Interviewer: How does a small protein grip a surface where water-loving carboxylates lie among greasy side chains? That is the problem at this site on adrenodoxin from Dermatophagoides farinae, and we begin with a 90-residue minibinder.

The target is: MNNDNNGQIRQVKLASDKNKQKPKPNLKVTFELDDGRELIGKACDGDTLLDVVLNNELDLDGFGACEGTLACSTCHLVFKQNDFDRIPNKITDEEMDMLDLAYGLTETSRLGCQIYMTKEFDGLRVKVPPAVNDVRLR

The starting binder is: GLAELVRESVEIVRAEGADSPEARELLAALEAYLADPSPESIEALLRSKMFRRISYRPYYDEYDGSPEEKAVRKEGFRLRLRMNEALYAQ

Predicted complex (target, then binder):
Amino acid sequence: MNNDNNGQIRQVKLASDKNKQKPKPNLKVTFELDDGRELIGKACDGDTLLDVVLNNELDLDGFGACEGTLACSTCHLVFKQNDFDRIPNKITDEEMDMLDLAYGLTETSRLGCQIYMTKEFDGLRVKVPPAVNDVRLR
Amino acid sequence: GLAELVRESVEIVRAEGADSPEARELLAALEAYLADPSPESIEALLRSKMFRRISYRPYYDEYDGSPEEKAVRKEGFRLRLRMNEALYAQ
């Protein structure tokens, strides 16, 4: 389920009318794996990068284990510097607590459940660290 | 190596004479790492509020410090990255 009703701080998407069909996803994001594979997901405006992985059923085993509740670091993604600098929402202490335990932490790392797709990010490319597991979840 | 950087950090924290709960927490975490480098001692250091303030550059991107202050924060973030790497080397 992509709703954030269990302690999640992400932006509440406007889904007050269950009878309206969600717009067809038209934004593209590419997840680059360390083995050279690229996984392509489609997103609606306002989807998190975790939503993209889940909604597109991308083959990223273990990704997003806490389902966006900031209780793990398994949605860790690495950004190019200029994309990282354009992320409008600043990292919170709660995100930083989880991100600090991520395998392969870099200066341009964020948790994908906290990063929202917008039109300005159409065509975004992010790197998936070689191990998405949190050391505490092993 | 990493132990020497941590010892230097202990000396810096002690020399500044900070007596806040956050400073005491940081000193305790640094000393715990030196006594027993372990995932637990590394995690305690990474969660220290004072260590975060001095080592996480993106969290403090709004800080309008001098170039020297920004360089210190950049070096602090490198120590944070090395501690994170150490979690997975054990």

Designer: A binder has to compensate for the water it displaces from polar groups. Every structure and outcome here is computed rather than measured.

Interviewer: Give me a call on the binder replacements arginine 53 to serine, arginine 57 to lysine and arginine 80 to valine: keep, cut, or indifferent?

Designer: Keep; predicted binding improves. The starting binder has no reliable placement, whereas this candidate settles with Val80, in helix 5, grazing target Asp100 and Leu105. Its Ser53 and Lys57, in helix 4, make no lasting contact, so the contacts explain little of the gain.

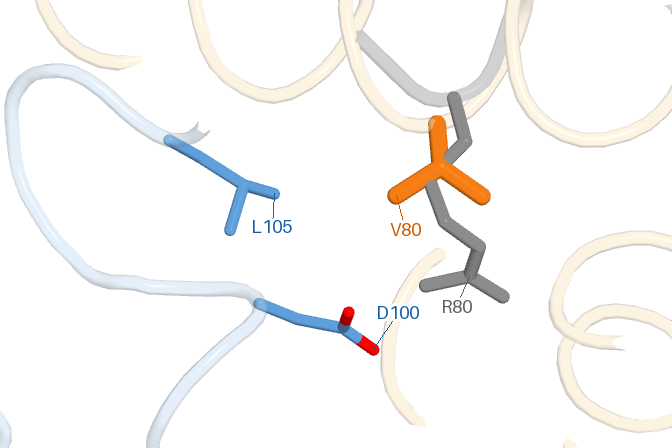
Arginine 80 to valine, with the old side chain gray, the new one orange, and target Asp100 and Leu105 blue. Each close-up shows one of several predicted models, with close polar atoms joined by dashes; only those that persist from model to model count as bonds in the text.

Interviewer: Is it true that adding glycine 76 to isoleucine and leucine 81 to isoleucine leaves predicted binding unaffected?

Designer: No, it is expected to rise, and both carry forward. Binder position 81 shifts from target Leu105 and Thr106 to Thr106 and Glu107. The binder's Ile76 has no stable contact but may steady helix 5. Elsewhere, binder Arg78 gains a salt bridge to target Glu107, binder Tyr88 hydrogen-bonds to the target's Val135 backbone, and binder Arg47 meets target Leu101. Neither replacement can take sole credit.

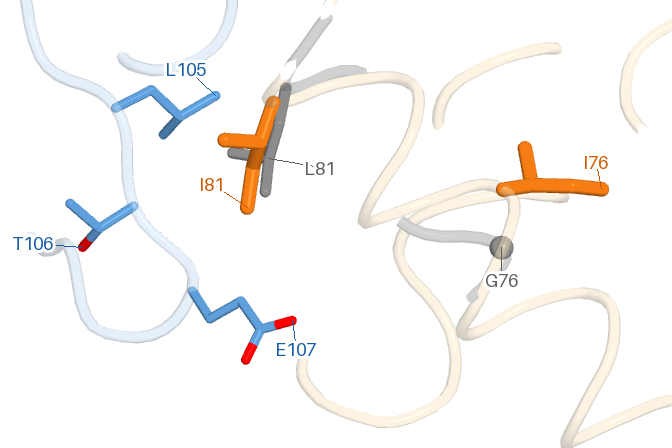
Leucine 81 to isoleucine and glycine 76 to isoleucine, with target Leu105, Thr106 and Glu107.

Interviewer: What do you expect lysine 49 to asparagine, arginine 52 to histidine and isoleucine 81 to leucine to do to binding?

Designer: Probably weaken it greatly, with no dependable pose predicted. Binder Arg52, in helix 4, forms salt bridges with target Asp97 and Asp100, which a shorter, mostly neutral histidine would struggle to keep. Binder Leu81 docks in an earlier candidate, so suspicion falls mainly on the other two replacements.

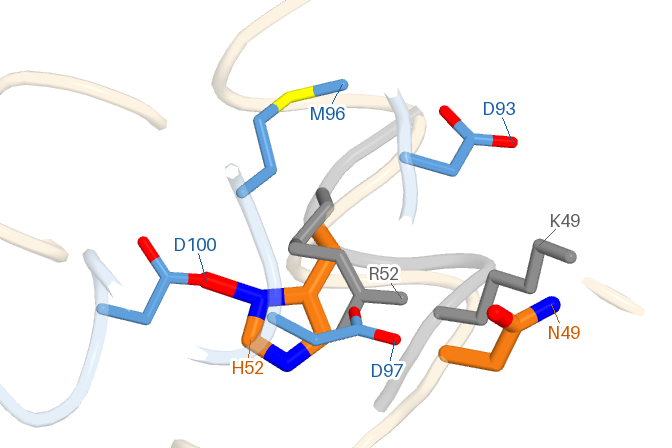
Arginine 52 to histidine and lysine 49 to asparagine, with target Met96, Asp97 and Asp100.

Interviewer: If the binder carries proline 58 to leucine, glutamate 62 to glutamine and leucine 87 to lysine, does modelled binding get stronger?

Designer: Yes, much stronger in the prediction, making this the best design so far. Binder position 87, in helix 5, trades contact with target Val135 for a hydrogen bond to the Asp100 backbone. Binder Tyr56 now lies against target Asp100 and Leu105, and binder Tyr59 bonds to the target's Glu107 backbone. The binder's Leu58 has no steady partner and its Gln62 only brushes the target, but removing a proline may help helix 4, and removing a negative charge may suit this acidic surface. Their contributions cannot be separated.

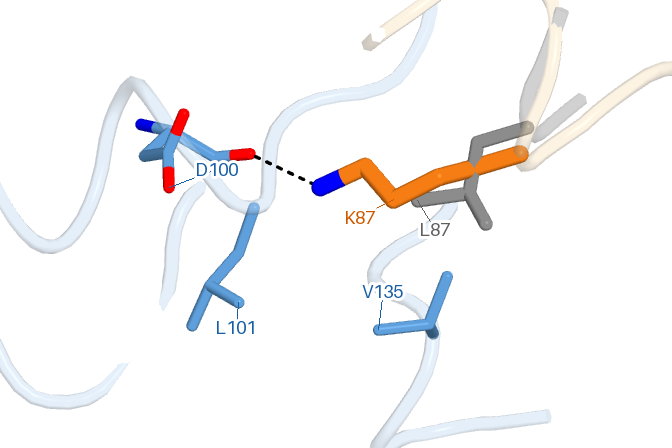
Leucine 87 to lysine, with target Asp100, Leu101 and Val135.

Interviewer: Is predicted binding preserved, improved, or reduced following tyrosine 56 to methionine and lysine 87 to valine?

Designer: Reduced, by the prediction, so both are dropped. Binder Met56 still nestles against target Met96 and Asp100, but lacks the hydroxyl that bonds to Asp100. Binder Val87 loses the bond to that residue's backbone. Nonpolar contact seems a poor substitute for these polar links.

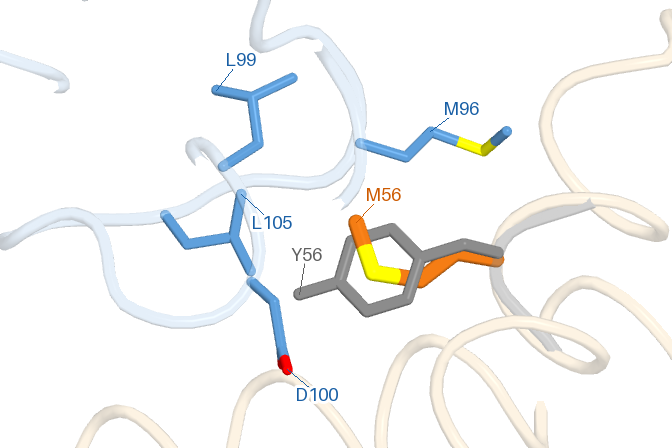
Tyrosine 56 to methionine, with target Met96, Leu99, Asp100 and Leu105.

Interviewer: Keep, cut, or indifferent on glutamine 62 to methionine, arginine 78 to histidine and asparagine 84 to isoleucine?

Designer: Cut; computed binding worsens sharply, leaving no trustworthy pose. Binder Asn84, in helix 5, hydrogen-bonds to the target backbone at Asp100 and Ala102, which isoleucine's side chain cannot do. Histidine probably also forfeits the salt bridge to target Glu107. Either loss could matter.

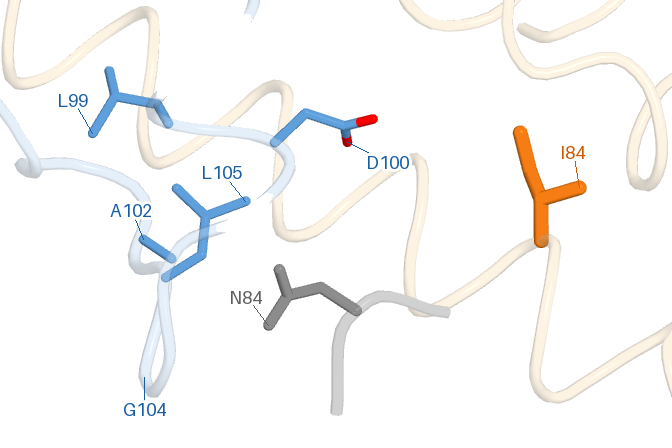
Asparagine 84 to isoleucine, laid onto the earlier design's pose, with target Asp100, Ala102 and Leu105.

Interviewer: Is it true that lysine 57 to arginine, tyrosine 60 to glutamine and tyrosine 88 to alanine leave predicted binding unaffected?

Designer: No, it is expected to drop steeply, and the placement becomes uncertain. Binder Tyr60 rests against target Phe84, Ile91, Met96 and Arg110, while binder Tyr88 covers target Ala102, Tyr103 and Val135. Both also bond to the target backbone, so removing these rings plausibly loosens two anchors. Binder Lys57's contact with target Met96 may change too.

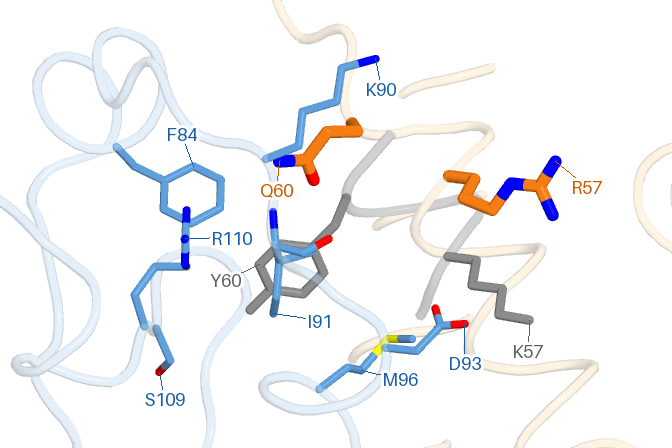
Tyrosine 60 to glutamine and lysine 57 to arginine, with target Phe84, Ile91, Met96 and Arg110.

Interviewer: What do you expect from tyrosine 59 to arginine, aspartate 61 to tryptophan and phenylalanine 77 to lysine?

Designer: Much weaker predicted binding, without a convincing pose. The binder's Tyr59 and Phe77 both lean on target Glu107, while its loop residue Asp61 has no regular partner. Positive charges near a glutamate sound attractive, but the rings' shape may matter more here.

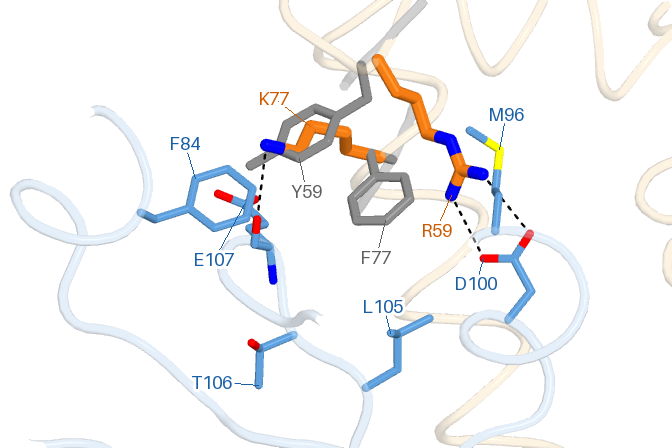
Tyrosine 59 to arginine and phenylalanine 77 to lysine, with target Leu105, Thr106 and Glu107.

Interviewer: If the binder carries aspartate 36 to glutamate, lysine 49 to arginine and tyrosine 60 to phenylalanine, does modelled binding strengthen?

Designer: No, it is predicted to weaken greatly, conservative as these look. Binder Lys49 bridges target Asp97 and Asp100, whereas arginine keeps only Asp97. Binder Phe60, lacking a hydroxyl, loses the bond to the target's Ser109 backbone, along with contact with Met96. Binder Glu36 makes no persistent contact, so the other two replacements are likelier causes.

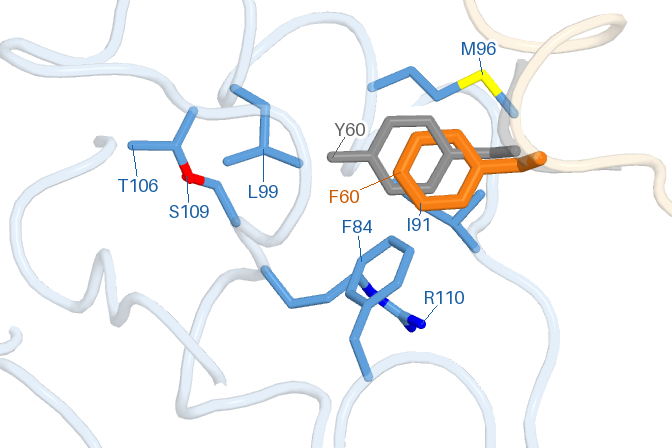
Tyrosine 60 to phenylalanine, with target Phe84, Ile91, Met96 and Ser109.

Interviewer: Is predicted binding preserved, improved, or reduced following lysine 49 to arginine, lysine 74 to tyrosine and phenylalanine 77 to tyrosine?

Designer: Greatly reduced, with no settled pose computed. Arginine may again fit the target's aspartate pair poorly. Helix 5 also loses a positive charge and gains hydroxyls near target Glu107, so the cause remains ambiguous.

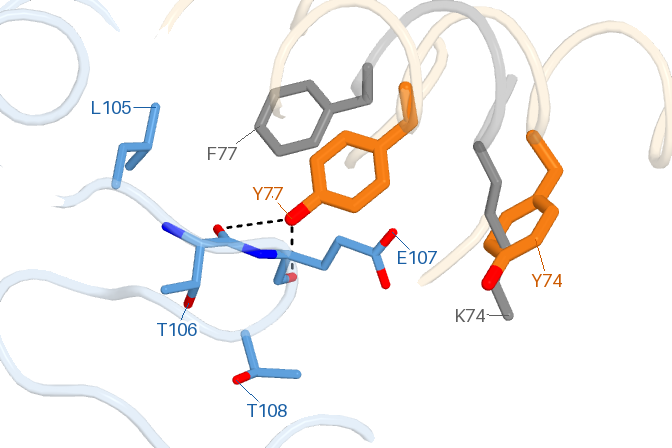
Phenylalanine 77 to tyrosine and lysine 74 to tyrosine, with target Thr106, Glu107 and Thr108.

Interviewer: Give me a call on tyrosine 56 to leucine, phenylalanine 77 to threonine and arginine 78 to tyrosine.

Designer: Cut; modelled binding is far worse and the docking unclear. Leucine cannot hydrogen-bond to target Asp100, threonine offers target Glu107 less surface, and tyrosine has no positive charge to pair with it. Both helices probably lose grip.

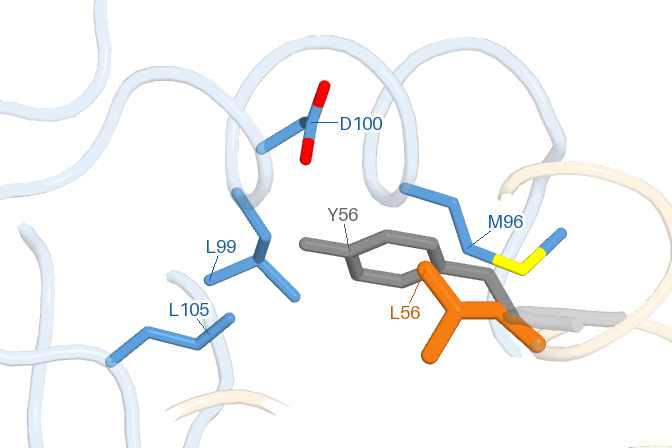
Tyrosine 56 to leucine, laid onto the earlier design's pose, with target Met96, Asp100 and Leu105.

Interviewer: Is it true that tyrosine 60 to valine and aspartate 61 to asparagine leave computed binding unchanged?

Designer: No, it is predicted to fall a long way. Binder Val60 still touches target Phe84 and Ile91 but loses Met96, Arg110 and the Ser109 bond. Binder Tyr56 also slips off target Leu105. Binder Asn61 gains contact with target Lys90 and a bond to the Ile91 backbone, apparently too little to repay the missing ring.

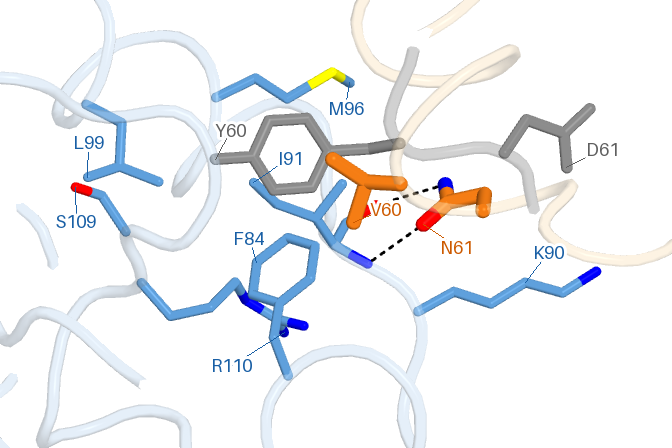
Tyrosine 60 to valine and aspartate 61 to asparagine, with target Phe84, Lys90, Ile91 and Ser109.

Interviewer: What do you expect from tyrosine 56 to aspartate, lysine 57 to glutamine and arginine 78 to serine?

Designer: Probably far weaker binding, with no credible pose predicted. Aspartate would put a negative charge beside target Asp100, while the other replacements remove positive charges, including target Glu107's partner. Repulsion and lost packing are both plausible.

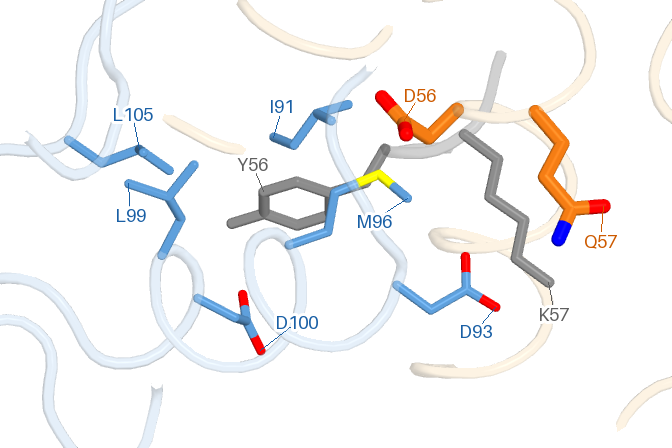
Tyrosine 56 to aspartate and lysine 57 to glutamine, laid onto the earlier design's pose, with target Met96 and Asp100.

Interviewer: With lysine 49 to phenylalanine and arginine 78 to valine, does predicted binding get stronger?

Designer: No, it is expected to weaken severely, and no clear pose emerges. Nonpolar side chains cannot form the salt bridges from binder Lys49 to target Asp97 and Asp100, or from binder Arg78 to target Glu107, which likely explains the loss.

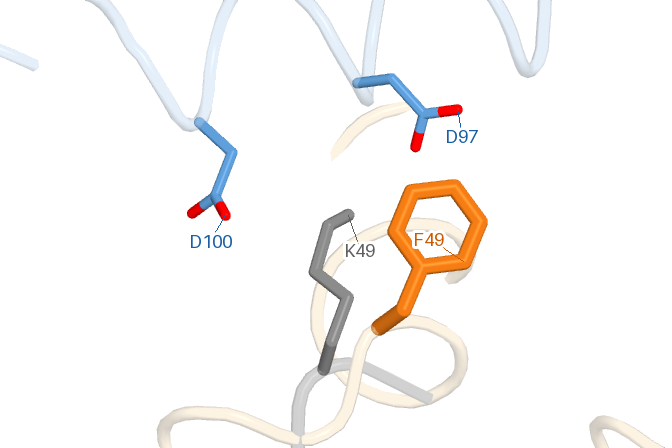
Lysine 49 to phenylalanine, laid onto the earlier design's pose, with target Asp97 and Asp100.

Interviewer: Is modelled binding preserved, improved, or reduced following tyrosine 60 to methionine and arginine 78 to aspartate?

Designer: Heavily reduced, and the predicted placement is unreliable. Methionine is greasy but lacks tyrosine's flat ring and the hydroxyl for bonding to target Ser109. Aspartate presumably turns attraction to target Glu107 into repulsion.

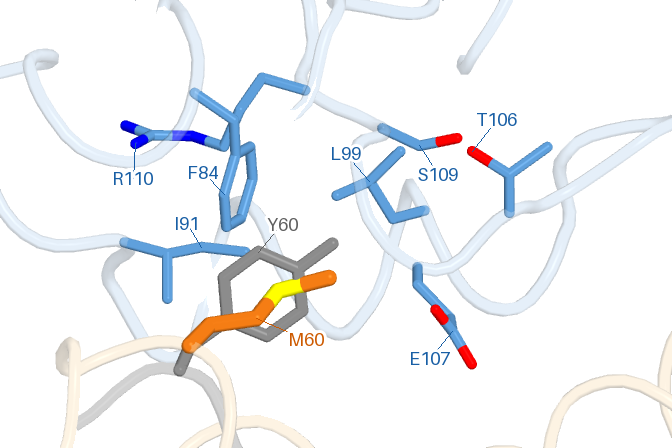
Tyrosine 60 to methionine, with target Phe84, Ile91, Ser109 and Arg110.

Interviewer: Keep, cut, or indifferent on lysine 49 to tyrosine and arginine 78 to threonine?

Designer: Cut; predicted binding is far worse, with no firm pose. Both new side chains can hydrogen-bond, but neither is charged, suggesting that polarity alone does not satisfy the target's carboxylates.

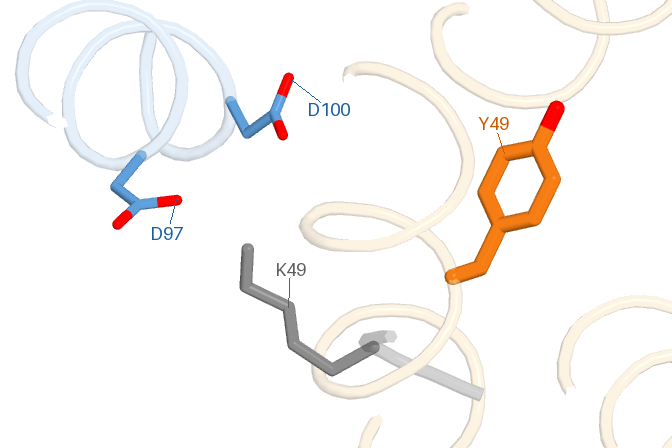
Lysine 49 to tyrosine, with target Asp97 and Asp100.

Interviewer: Which candidate comes out best overall?

Designer: The fourth, predicted to bind far better than the start. It carries Ser53, Lys57, Leu58, Gln62, Ile76, Val80, Ile81 and Lys87.

Its sequence is: GLAELVRESVEIVRAEGADSPEARELLAALEAYLADPSPESIEALLRSKMFRSISYKLYYDQYDGSPEEKAVRKEIFRLVIRMNEAKYAQ

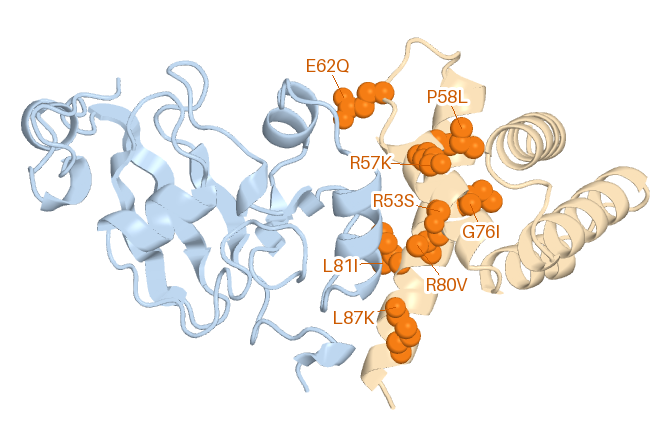
The final complex, with the target pale blue, the binder pale orange, and side chains that differ from the start as orange spheres.

Interviewer: What does this target want from a binder?

Designer: The predictions favor two helices that combine well-placed positive charges with aromatic rings. Binder Lys49 and Arg52 pair with target Asp100, the lysine also reaching Asp97, while binder Arg78 pairs with target Glu107.

They favor tyrosines that both pack and hydrogen-bond: binder Tyr56 at target Asp100, binder Tyr59 at target Glu107, binder Tyr60 between target Phe84 and Ser109, and binder Tyr88 around target Tyr103 and Val135. The binder's Phe77 and Ile81 supply nonpolar surface along the target loop from Leu105 to Glu107, and its Asn84 and Lys87 supply polar groups for the target backbone.

They disfavor neutralizing the salt bridges, placing acids opposite acids, and stripping rings or hydroxyls from those tyrosines. Because the replacements come in groups, each position's importance remains an inference.